Mutating a nanobody against structural protein P5

The target was structural protein P5, from a bacterial source, and its sequence may represent a single domain: MDRMPRGIRNNNPGNIRHGEDWKGLAEDQPDDAFCTFVDPQYGIRAMGRVLLNYQRRHGINTVEGIVNRWAPPVENDTGAYVAHVAQRLGVNAEEPIVVTEHLEDLVTALIVHENGVNPYDVEVIMEGCQMARV

The starting binder was a nanobody (VHH): QVKLEESGGGLVQAGRSLRLSCAASEHLSGFYAMGWFRQAPGKERESVAVIYIGSGSTSYADSVKGRFTISRDNAKKTLYLQMNSLKPEDTAVYYCAADRPKSPDYNSWGQGTQVTVSS

Folding the sequences together gives this model.
């Protein structure tokens, strides 16, 4: 159990850092670097909110653009990340997409890359993404 | 939590220059972008200049192109705005902001520094 990926243990599969007053943050925050959510749906909601705002507020609508903002090169192999996400979505990295139409696939791809695994049923992913849309 | 502190504002005559500084509590290389924004009394806050940290690309509002230059010093963890040929219309509170990865919008903001340009 203690060998679970950090993001899965924190109900924060996107590994979102402290600094935003997210819905569903747990009262106890045992991880100094990353948020802990009360359940995974809220962690997934937070991922969805960030991704939707990339397009809505910043006009970012390609896998390359999204991943470069989500995981910039200084702490990440962003090229490998872009390739992984583009492959999972079945799109070219520079192809424009409508983020809300790909949201579940985007979130799932990010979860797998961040944690090495997606432990969540599709219903949990869908619920978290739908919470982000409203 | 990132802390940003602006300095260099003040009262200046039209046609003169000012340089604003923004000291960050973290290395700049961890940000996606940093920018300068301004808000004049009774107006909404507007983007002035943005620098994308990885690429070094810059973007400017049309009203300041050719007069303002955004730059950074990674060693000093500092963002700059060089403001030349200042006009009364540039009068505003100027804010430094940073765009961290996995954040929905600019989520780190300074307290602001007043720039007043007199004719």
């Amino acid at each position: 159990m203690d060998r679970m990926p950090r993001g899965i243990r924190n109900n924060n599969p996107g590994n979102i850092r402290h600094g935003e007053d997210w819905k569903g943050l747990a009262e106890d925050q045992p991880d100094d670097a990353f948020c802990t959510f009360v359940d995974p749906q809220y962690g997934i909601r937070a991922m969805g909110r960030v991704l939707l705002n990339y397009q809505r507020r910043h006009g970012i609508n390609t896998v390359e653009g999204i991943v470069n903002r989500w995981a910039p090169p200084v702490e990440n192999d962003t090229g490998a990340y872009v390739a992984h996400v583009a492959q999972r979505l079945g799109v070219n990295a520079e192809e424009p997409i409508v983020v809300t139409e790909h949201l579940e696939d985007l979130v799932t791809a990010l979860i797998v890359h961040e944690n090495g695994v997606n432990p969540y049923d599709v219903e949990v992913i869908m619920e978290g993404c739908q919470m982000a849309r409203v | 939590q990132v802390k940003l502190e602006e300095s260099g504002g003040g009262l200046v005559q039209a046609g003169r220059s000012l340089r604003l500084s923004c000291a960050a509590s973290e290395h700049l290389s961890g940000f996606y972008a940093m920018g300068w924004f301004r808000q004049a009394p009774g107006k909404e806050r507007e983007s002035v200049a943005v620098i994308y940290i990885g690429s070094g690309s810059t973007s400017y509002a049309d009203s300041v192109k050719g007069r303002f230059t955004i730059s950074r010093d990674n060693a000093k963890k500092t963002l700059y705005l060089q403001m030349n040929s200042l006009k009364p219309e540039d009068t505003a509170v100027y804010y430094c902001a940073a765009d961290r990865p996995k954040s929905p919008d600019y989520n780190s903001w300074g307290q602001g520094t007043q720039v007043t340009v007199s004719s």

Residues are numbered sequentially along each chain, not by an antibody convention. All structures and outcomes described here were computed, and none was measured in an experiment.

The site combined helices and loops. The target's helices supplied Val50, Asn53, Tyr54, Arg57, His58, Arg69, Trp70 and Glu114, while its loops supplied residues from Gly14 to Trp22 and from Ala71 to Glu75.

The starting nanobody engaged this surface mainly through CDR3, its third binding loop. Its Lys102 formed a salt bridge with target Glu114, lay against Trp70 and hydrogen-bonded to the backbone of Gly14 and Asn15, while its own backbone bonded to Tyr54. On either side, binder Pro101 rested on target Pro72, and binder Pro104 on target Trp22, Val50 and Asn53. Binder Asp99 and Asp105 paired with target Arg69 and Arg57, respectively. Target His18 made a backbone hydrogen bond with binder Arg100, and target His58 met binder Asp105 and Tyr106. From CDR1, Tyr32 lay across target Asn68, Arg69 and Pro72.

Each variant was built from and compared with the reference, meaning the best design up to that point. Mutations always refer to the binder.

1. The S29N/Y32F mutant looked like a step backward in the predictions. In CDR1, Ser29 had only grazed target Val74, whereas Tyr32 had lain against target Asn68, Arg69 and Pro72. The mutations enlarged the first side chain and removed the hydroxyl from the second. The variant could not be placed reliably on the target, so its contacts offered no explanation, and neither mutation could be singled out. The starting design remained the reference.

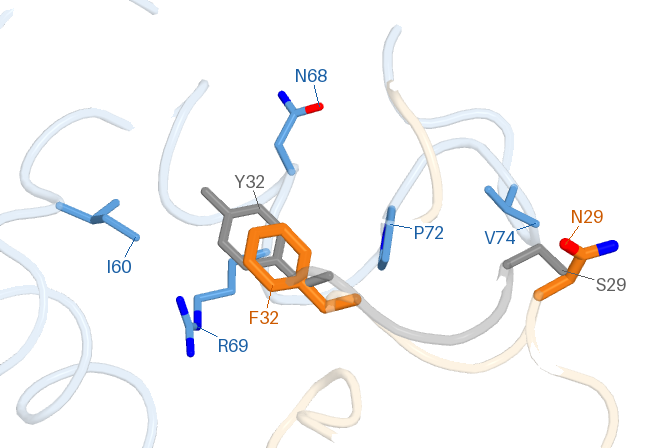
S29N/Y32F is shown near target Asn68, Arg69, Pro72 and Val74, with old side chains in gray, new ones in orange and target residues in blue. Here and below, any dashes link polar atoms that lie close in one sampled model; some don't hold up in repeat predictions, and the text doesn't count them.

2. Applied to this binder, K102R/P104L was predicted to benefit binding. Arg102 kept the lysine's salt bridge to target Glu114, its packing against Trp70 and its backbone bond to Tyr54, but its side chain bonded to the backbone of Gly14 and Trp70 instead of Gly14 and Asn15. Leu104 retained the proline's partners, extended the packing to target Glu20 and Arg49, and made backbone hydrogen bonds to Glu20 and Asn53. Elsewhere, binder Tyr32 lost contact with target Asn68. Arginine spreads its hydrogen-bond donors more widely than lysine, and leucine brings both a branched nonpolar side chain and the backbone NH that proline lacks. Either could have helped, and both mutations were carried forward.

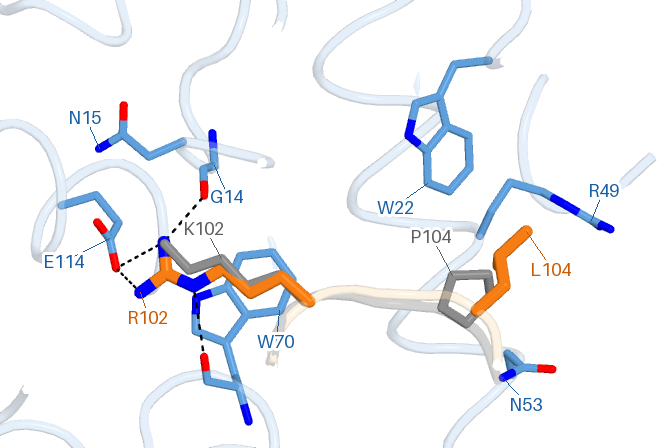
K102R/P104L is shown among target Gly14, Asn15, Trp22, Arg49, Asn53, Trp70 and Glu114.

3. In mutant P101L/R102G, predicted target binding was greatly diminished. Pro101 had rested on target Pro72, and Arg102 had linked target Gly14, Trp70 and Glu114. No dependable binding geometry emerged for the variant. Glycine cannot replace any of arginine's side-chain interactions, and both mutations would be expected to loosen the loop, although their shares of the loss were unknown. Neither was kept.

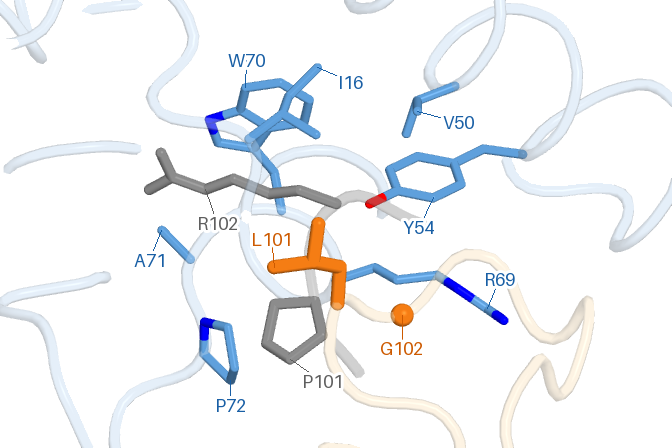
P101L/R102G is laid onto the earlier design's pose, near target Tyr54, Arg69, Trp70 and Pro72.

4. The sequence containing G30S was modelled to bind about as tightly as the reference. This CDR1 position made only glancing contact with target Glu75, whether it held glycine or serine. The added hydroxyl found no firm partner, which probably explains why it mattered so little. Gly30 stayed.

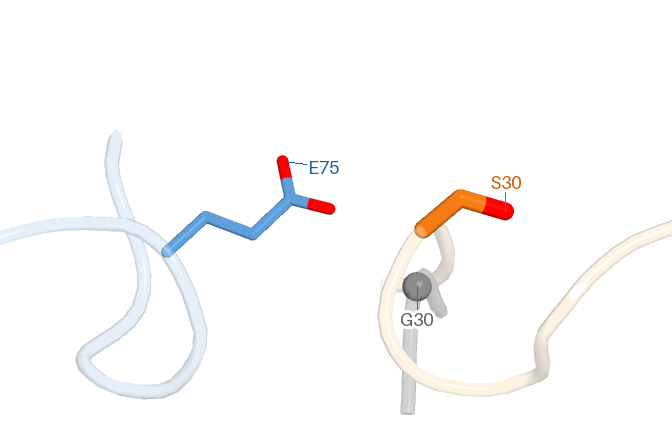
G30S is shown beside target Glu75.

5. R102V/S103R was flagged by the prediction as probably far looser than the reference. Valine is too short and nonpolar to reproduce the bonds from Arg102 to target Glu114 and the nearby backbone. Ser103 had sat lightly against target Glu20, Val50 and Tyr54, where a long arginine might have been hard to accommodate. These remained inferences, because the variant had no trustworthy pose and the mutations came together. Both were discarded.

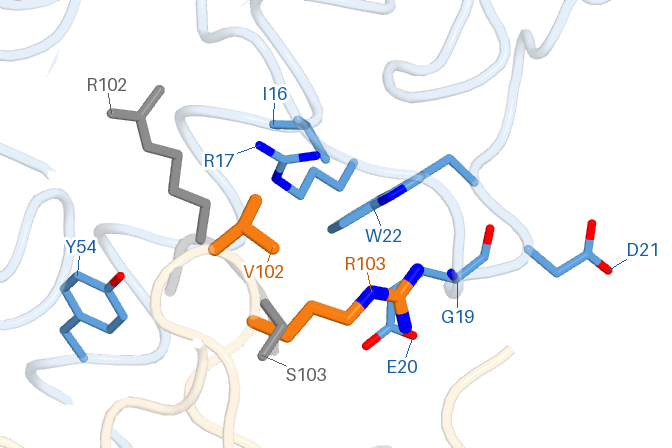
R102V/S103R is superimposed on the earlier design's pose, near target Arg17, Glu20, Trp22 and Tyr54.

6. The S103V/L104Y mutant looked like a setback for computed binding. Val103 packed against target Arg17, where serine had made no firm contact. Tyr104 still met target Trp22, Arg49 and Asn53, but lacked the leucine's packing against Glu20 and Val50 and its backbone bond to Glu20. The backbones of binder Pro101 and Arg102 gained bonds to target Arg17, Arg102 lost its bond to target Tyr54, and binder Tyr32 regained target Asn68. A flat aromatic ring may have fitted this patch less well than leucine, though the valine could also have been responsible. New contacts did not guarantee a better design, and the reference stood.

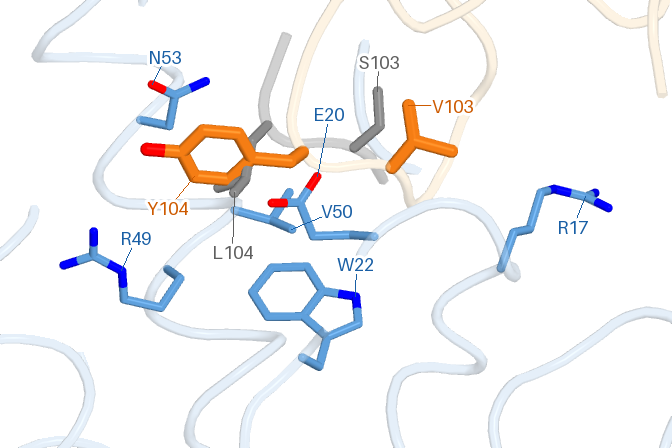
S103V/L104Y is shown with target Arg17, Glu20, Trp22, Arg49, Val50 and Asn53.

7. Introduced into the reference, R102N/S103K was predicted to be highly detrimental to binding. Asparagine can form hydrogen bonds, but it lacks the reach and charge with which Arg102 had engaged target Glu114. Placing a positive charge next door, at the lightly contacting Ser103, evidently did not compensate. The variant's placement was too uncertain to read new contacts from, and it was dropped.

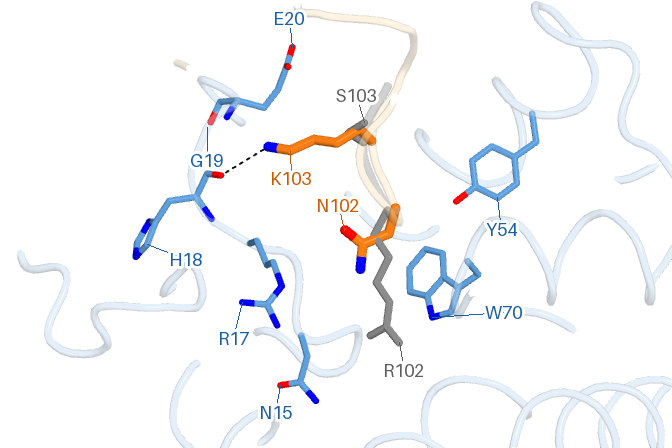
R102N/S103K is shown near target Asn15, Arg17, Glu20, Tyr54 and Trp70.

8. In mutant D99Y, predicted target binding was roughly preserved. Asp99 had formed a salt bridge with target Arg69, and tyrosine instead hydrogen-bonded to that arginine and lay against it. Binder Tyr32 picked up packing against target Pro72, while the backbone of binder Arg102 lost its bond to target Tyr54. The even trade suggested that position 99 did not require a negative charge. With no clear gain, the mutation was not adopted.

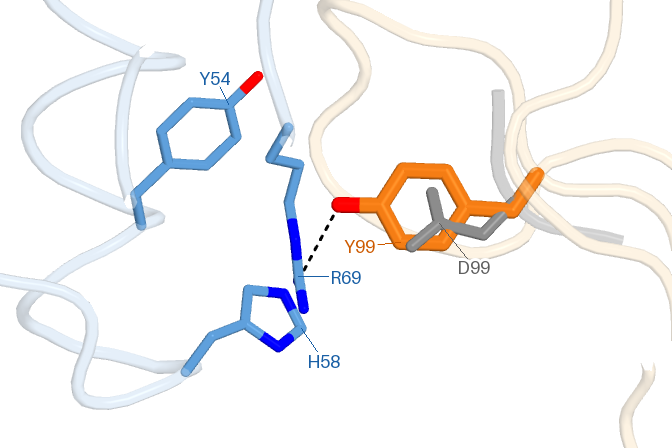
D99Y is shown with target Tyr54, His58 and Arg69.

9. The sequence containing P101A/D105N was computed to bind much more loosely. Alanine removed the ring that had met target Pro72 and restrained the CDR3 backbone. Asparagine kept the approximate shape of Asp105 but gave up the charge that had paired with target Arg57. Either loss might have mattered, and no convincing complex was obtained to help distinguish them. The reference was unchanged.

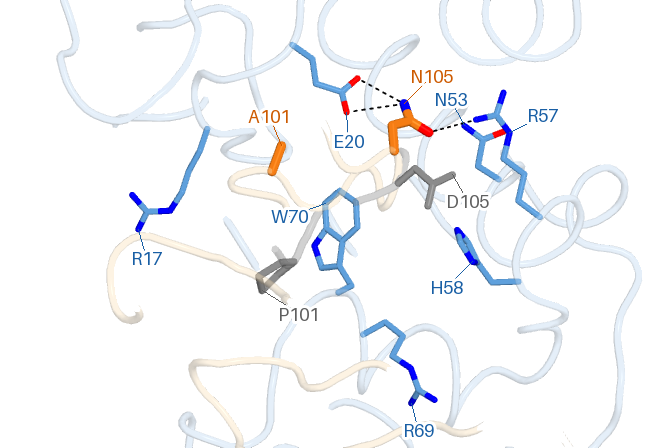
P101A/D105N is shown near target Asn53, Arg57, His58, Arg69 and Trp70.

10. The prediction flagged D99L/N107I as probably tighter than the reference. Neither new side chain did much at the interface: Leu99 only brushed target Arg69, and Ile107 had no consistent contact, where asparagine had skimmed target Glu20. However, binder Asp105 gained a salt bridge to target Arg69 and a hydrogen bond to Asn53. The backbone bond to target Tyr54 passed from binder Arg102 to Pro101, and binder Leu104 lost its backbone bond to target Asn53. The benefit may therefore have been indirect, with CDR3 resettling as Asp105 took over the former partner of Asp99. Neither mutation was tested alone, and both entered the new reference.

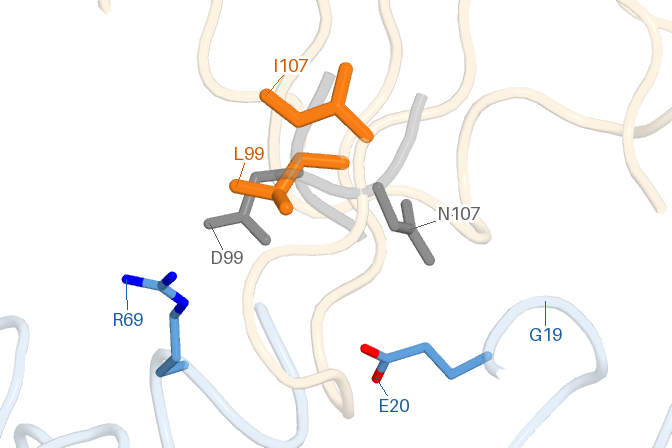
D99L/N107I is shown with target Gly19, Glu20 and Arg69.

11. Frankly, the Y32K/D105E mutant looked like a large step backward in predicted binding. Tyr32 had leaned on target Arg69, whereas lysine merely grazed target Val74, Glu75 and Asn76. Glu105 formed a salt bridge with target Arg57, abandoning the aspartate's contacts with Asn53, His58 and Arg69. The binder's pose also shifted: its Ser29 no longer packed against target Val74 and its Arg100 left target Arg17, although its Leu104 regained the bond to target Asn53. Losing both contacts with Arg69 was a plausible cause, and the variant was rejected.

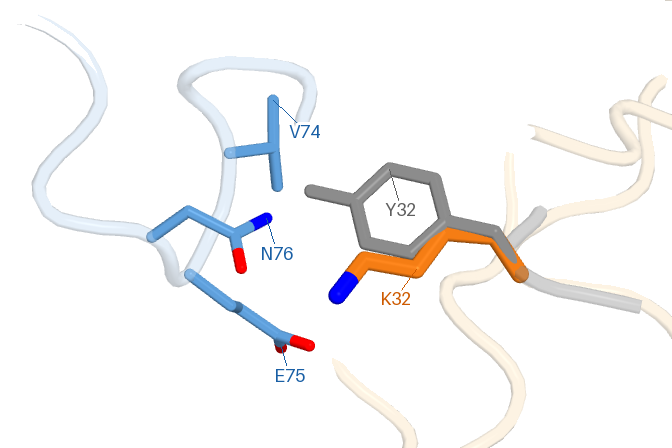
Y32K is shown near target Val74, Glu75 and Asn76, with the old binder laid onto the new pose.

12. Applied to the reference, R100P/L104P was predicted to harm binding severely. Arg100 had lain against target Arg17 despite their like charges. Leu104 had covered target Glu20, Trp22, Arg49, Val50 and Asn53 and bonded to Glu20 through its backbone. The variant yielded no reliable pose. Proline at 104 had been compatible with the starting complex, but restoring it while adding another at 100 may have overconstrained the loop and sacrificed the leucine's broader packing. Neither mutation was retained.

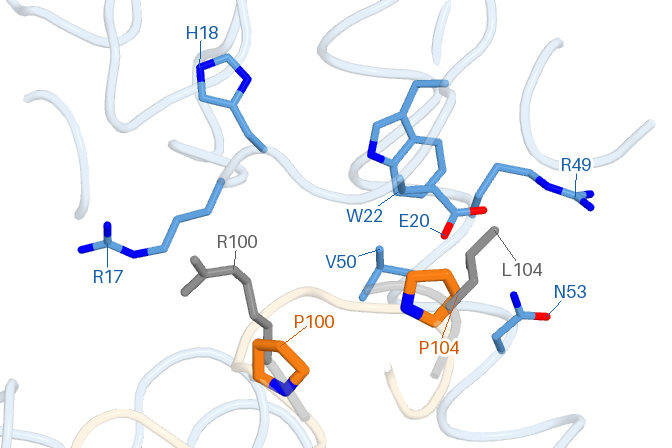
R100P/L104P is shown among target Arg17, Glu20, Trp22, Arg49, Val50 and Asn53.

13. In mutant I53L/P101K, modelled target binding was sharply diminished. In CDR2, Ile53 had just reached target Val74, and leucine made no lasting contact. Lys101 still met target Pro72 and added a salt bridge to Glu75, but lost the backbone bond to Tyr54. Packing between binder Ser29 and target Val74 also disappeared, as did that between binder Arg100 and target Arg17. The new charge pair may have been poor compensation for proline's control of loop shape, although I53L could have contributed. The reference stayed as it was.

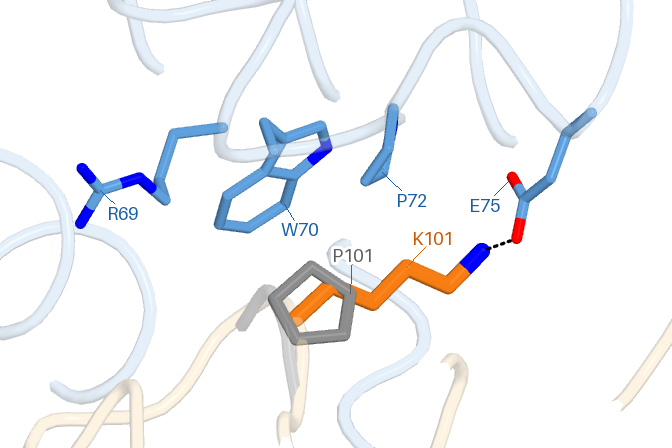
P101K is shown with target Arg69, Trp70, Pro72 and Glu75.

14. The sequence containing P101G was predicted to bind far more loosely. Glycine kept the backbone bond to target Tyr54 but lost the packing against Pro72, and binder Asp105 lost its hydrogen bond to target Asn53. This single mutation isolated the importance of Pro101. Its ring probably supplied both a contact surface and stiffness, a reading consistent with the paired variants that had put leucine, alanine or lysine there. Proline was kept.

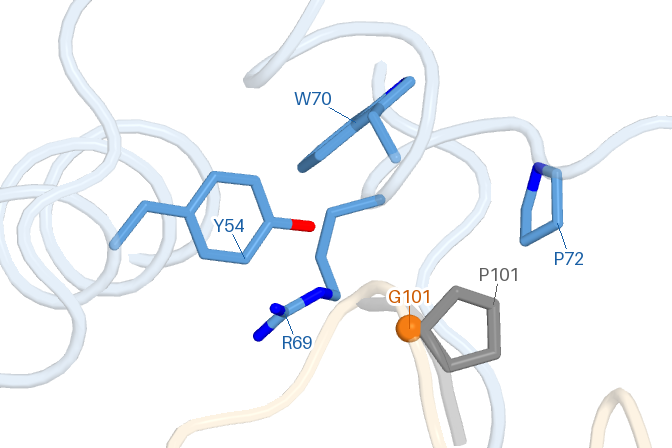
P101G is shown with target Tyr54, Arg69, Trp70 and Pro72.

15. R100F was flagged as probably tighter than the reference in computed binding. Arg100 had held a positive charge close to target Arg17. Phenylalanine preserved the packing without that repulsion, and an aromatic face is generally a good partner for an arginine. Glu26 in the binder's CDR1 also gained a salt bridge to target Arg17. The earlier proline at 100 had removed the charge too, but it offered no aromatic ring and came with a second mutation. Here the gain belonged to R100F alone, and it was carried forward.

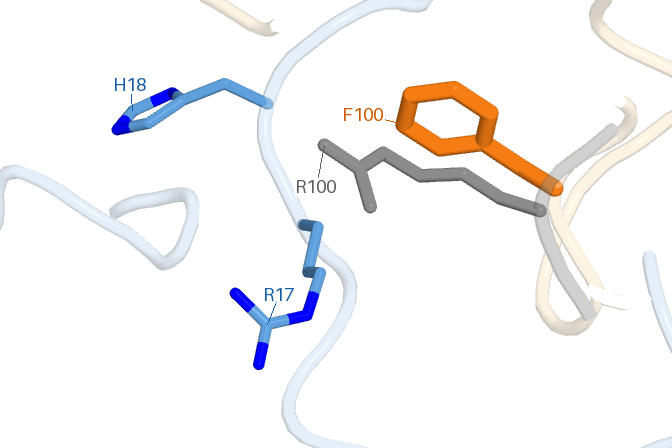
R100F is shown beside target Arg17 and His18.

16. Honestly, the S29G/G54S mutant looked like a wash in the predictions. Ser29 had packed against target Val74 and Glu75 and hydrogen-bonded to Glu75. Glycine only skimmed those residues, but the backbone of binder Gly30 gained a bond to Glu75, perhaps offsetting the loss. In CDR2, position 54 remained at the fringe of target Pro73 and Val74, with serine also brushing Pro72. The mutations were not adopted.

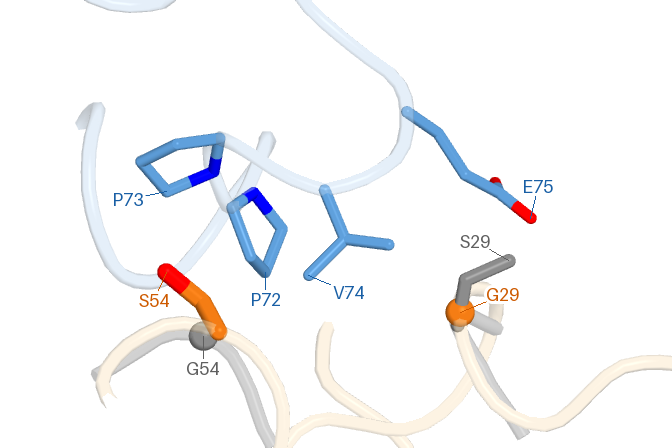
S29G/G54S is shown along target Pro72, Pro73, Val74 and Glu75.

The best design overall carried D99L/R100F/K102R/P104L/N107I. It was predicted to bind far better than the starting nanobody, and its interface was modelled with confidence.

Its sequence was: QVKLEESGGGLVQAGRSLRLSCAASEHLSGFYAMGWFRQAPGKERESVAVIYIGSGSTSYADSVKGRFTISRDNAKKTLYLQMNSLKPEDTAVYYCAALFPRSLDYISWGQGTQVTVSS

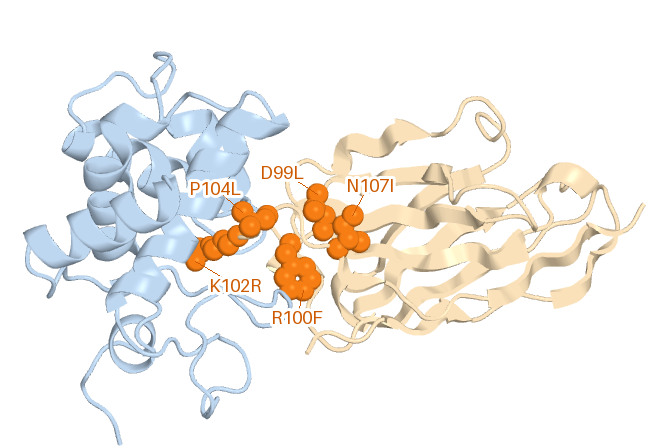
The whole final complex is shown with the target in pale blue, the binder in pale orange and the side chains that differ from the start as orange spheres.

For this target, the predictions favored an interface carried by CDR3 positions 100 to 105. Position 102 suited a long, positive side chain, with arginine reaching target Glu114 and the backbone of Gly14 and Trp70. Position 101 called for proline against target Pro72. At 100, a neutral aromatic ring was preferred to a like charge beside target Arg17. The best design also had a small serine at 103, leucine at 104 over target Trp22, Arg49 and Val50, and aspartate at 105 among target Asn53, His58 and Arg69. The preferences at 102 to 105 were less certain individually, since they all came from paired mutations.

Around that core, binder Glu26, Ser29, Tyr32 and Tyr106 supplied supporting contacts, and Leu99 with Ile107 was favored despite little direct contact. Exchanges of glycine and serine at 29, 30 and 54 made little difference. The predictions argued against replacing Pro101 or putting a short, uncharged residue at 102. More tentatively, they disfavored larger side chains at 103, tyrosine at 104, extra prolines in CDR3, and changes to Tyr32 or Asp105.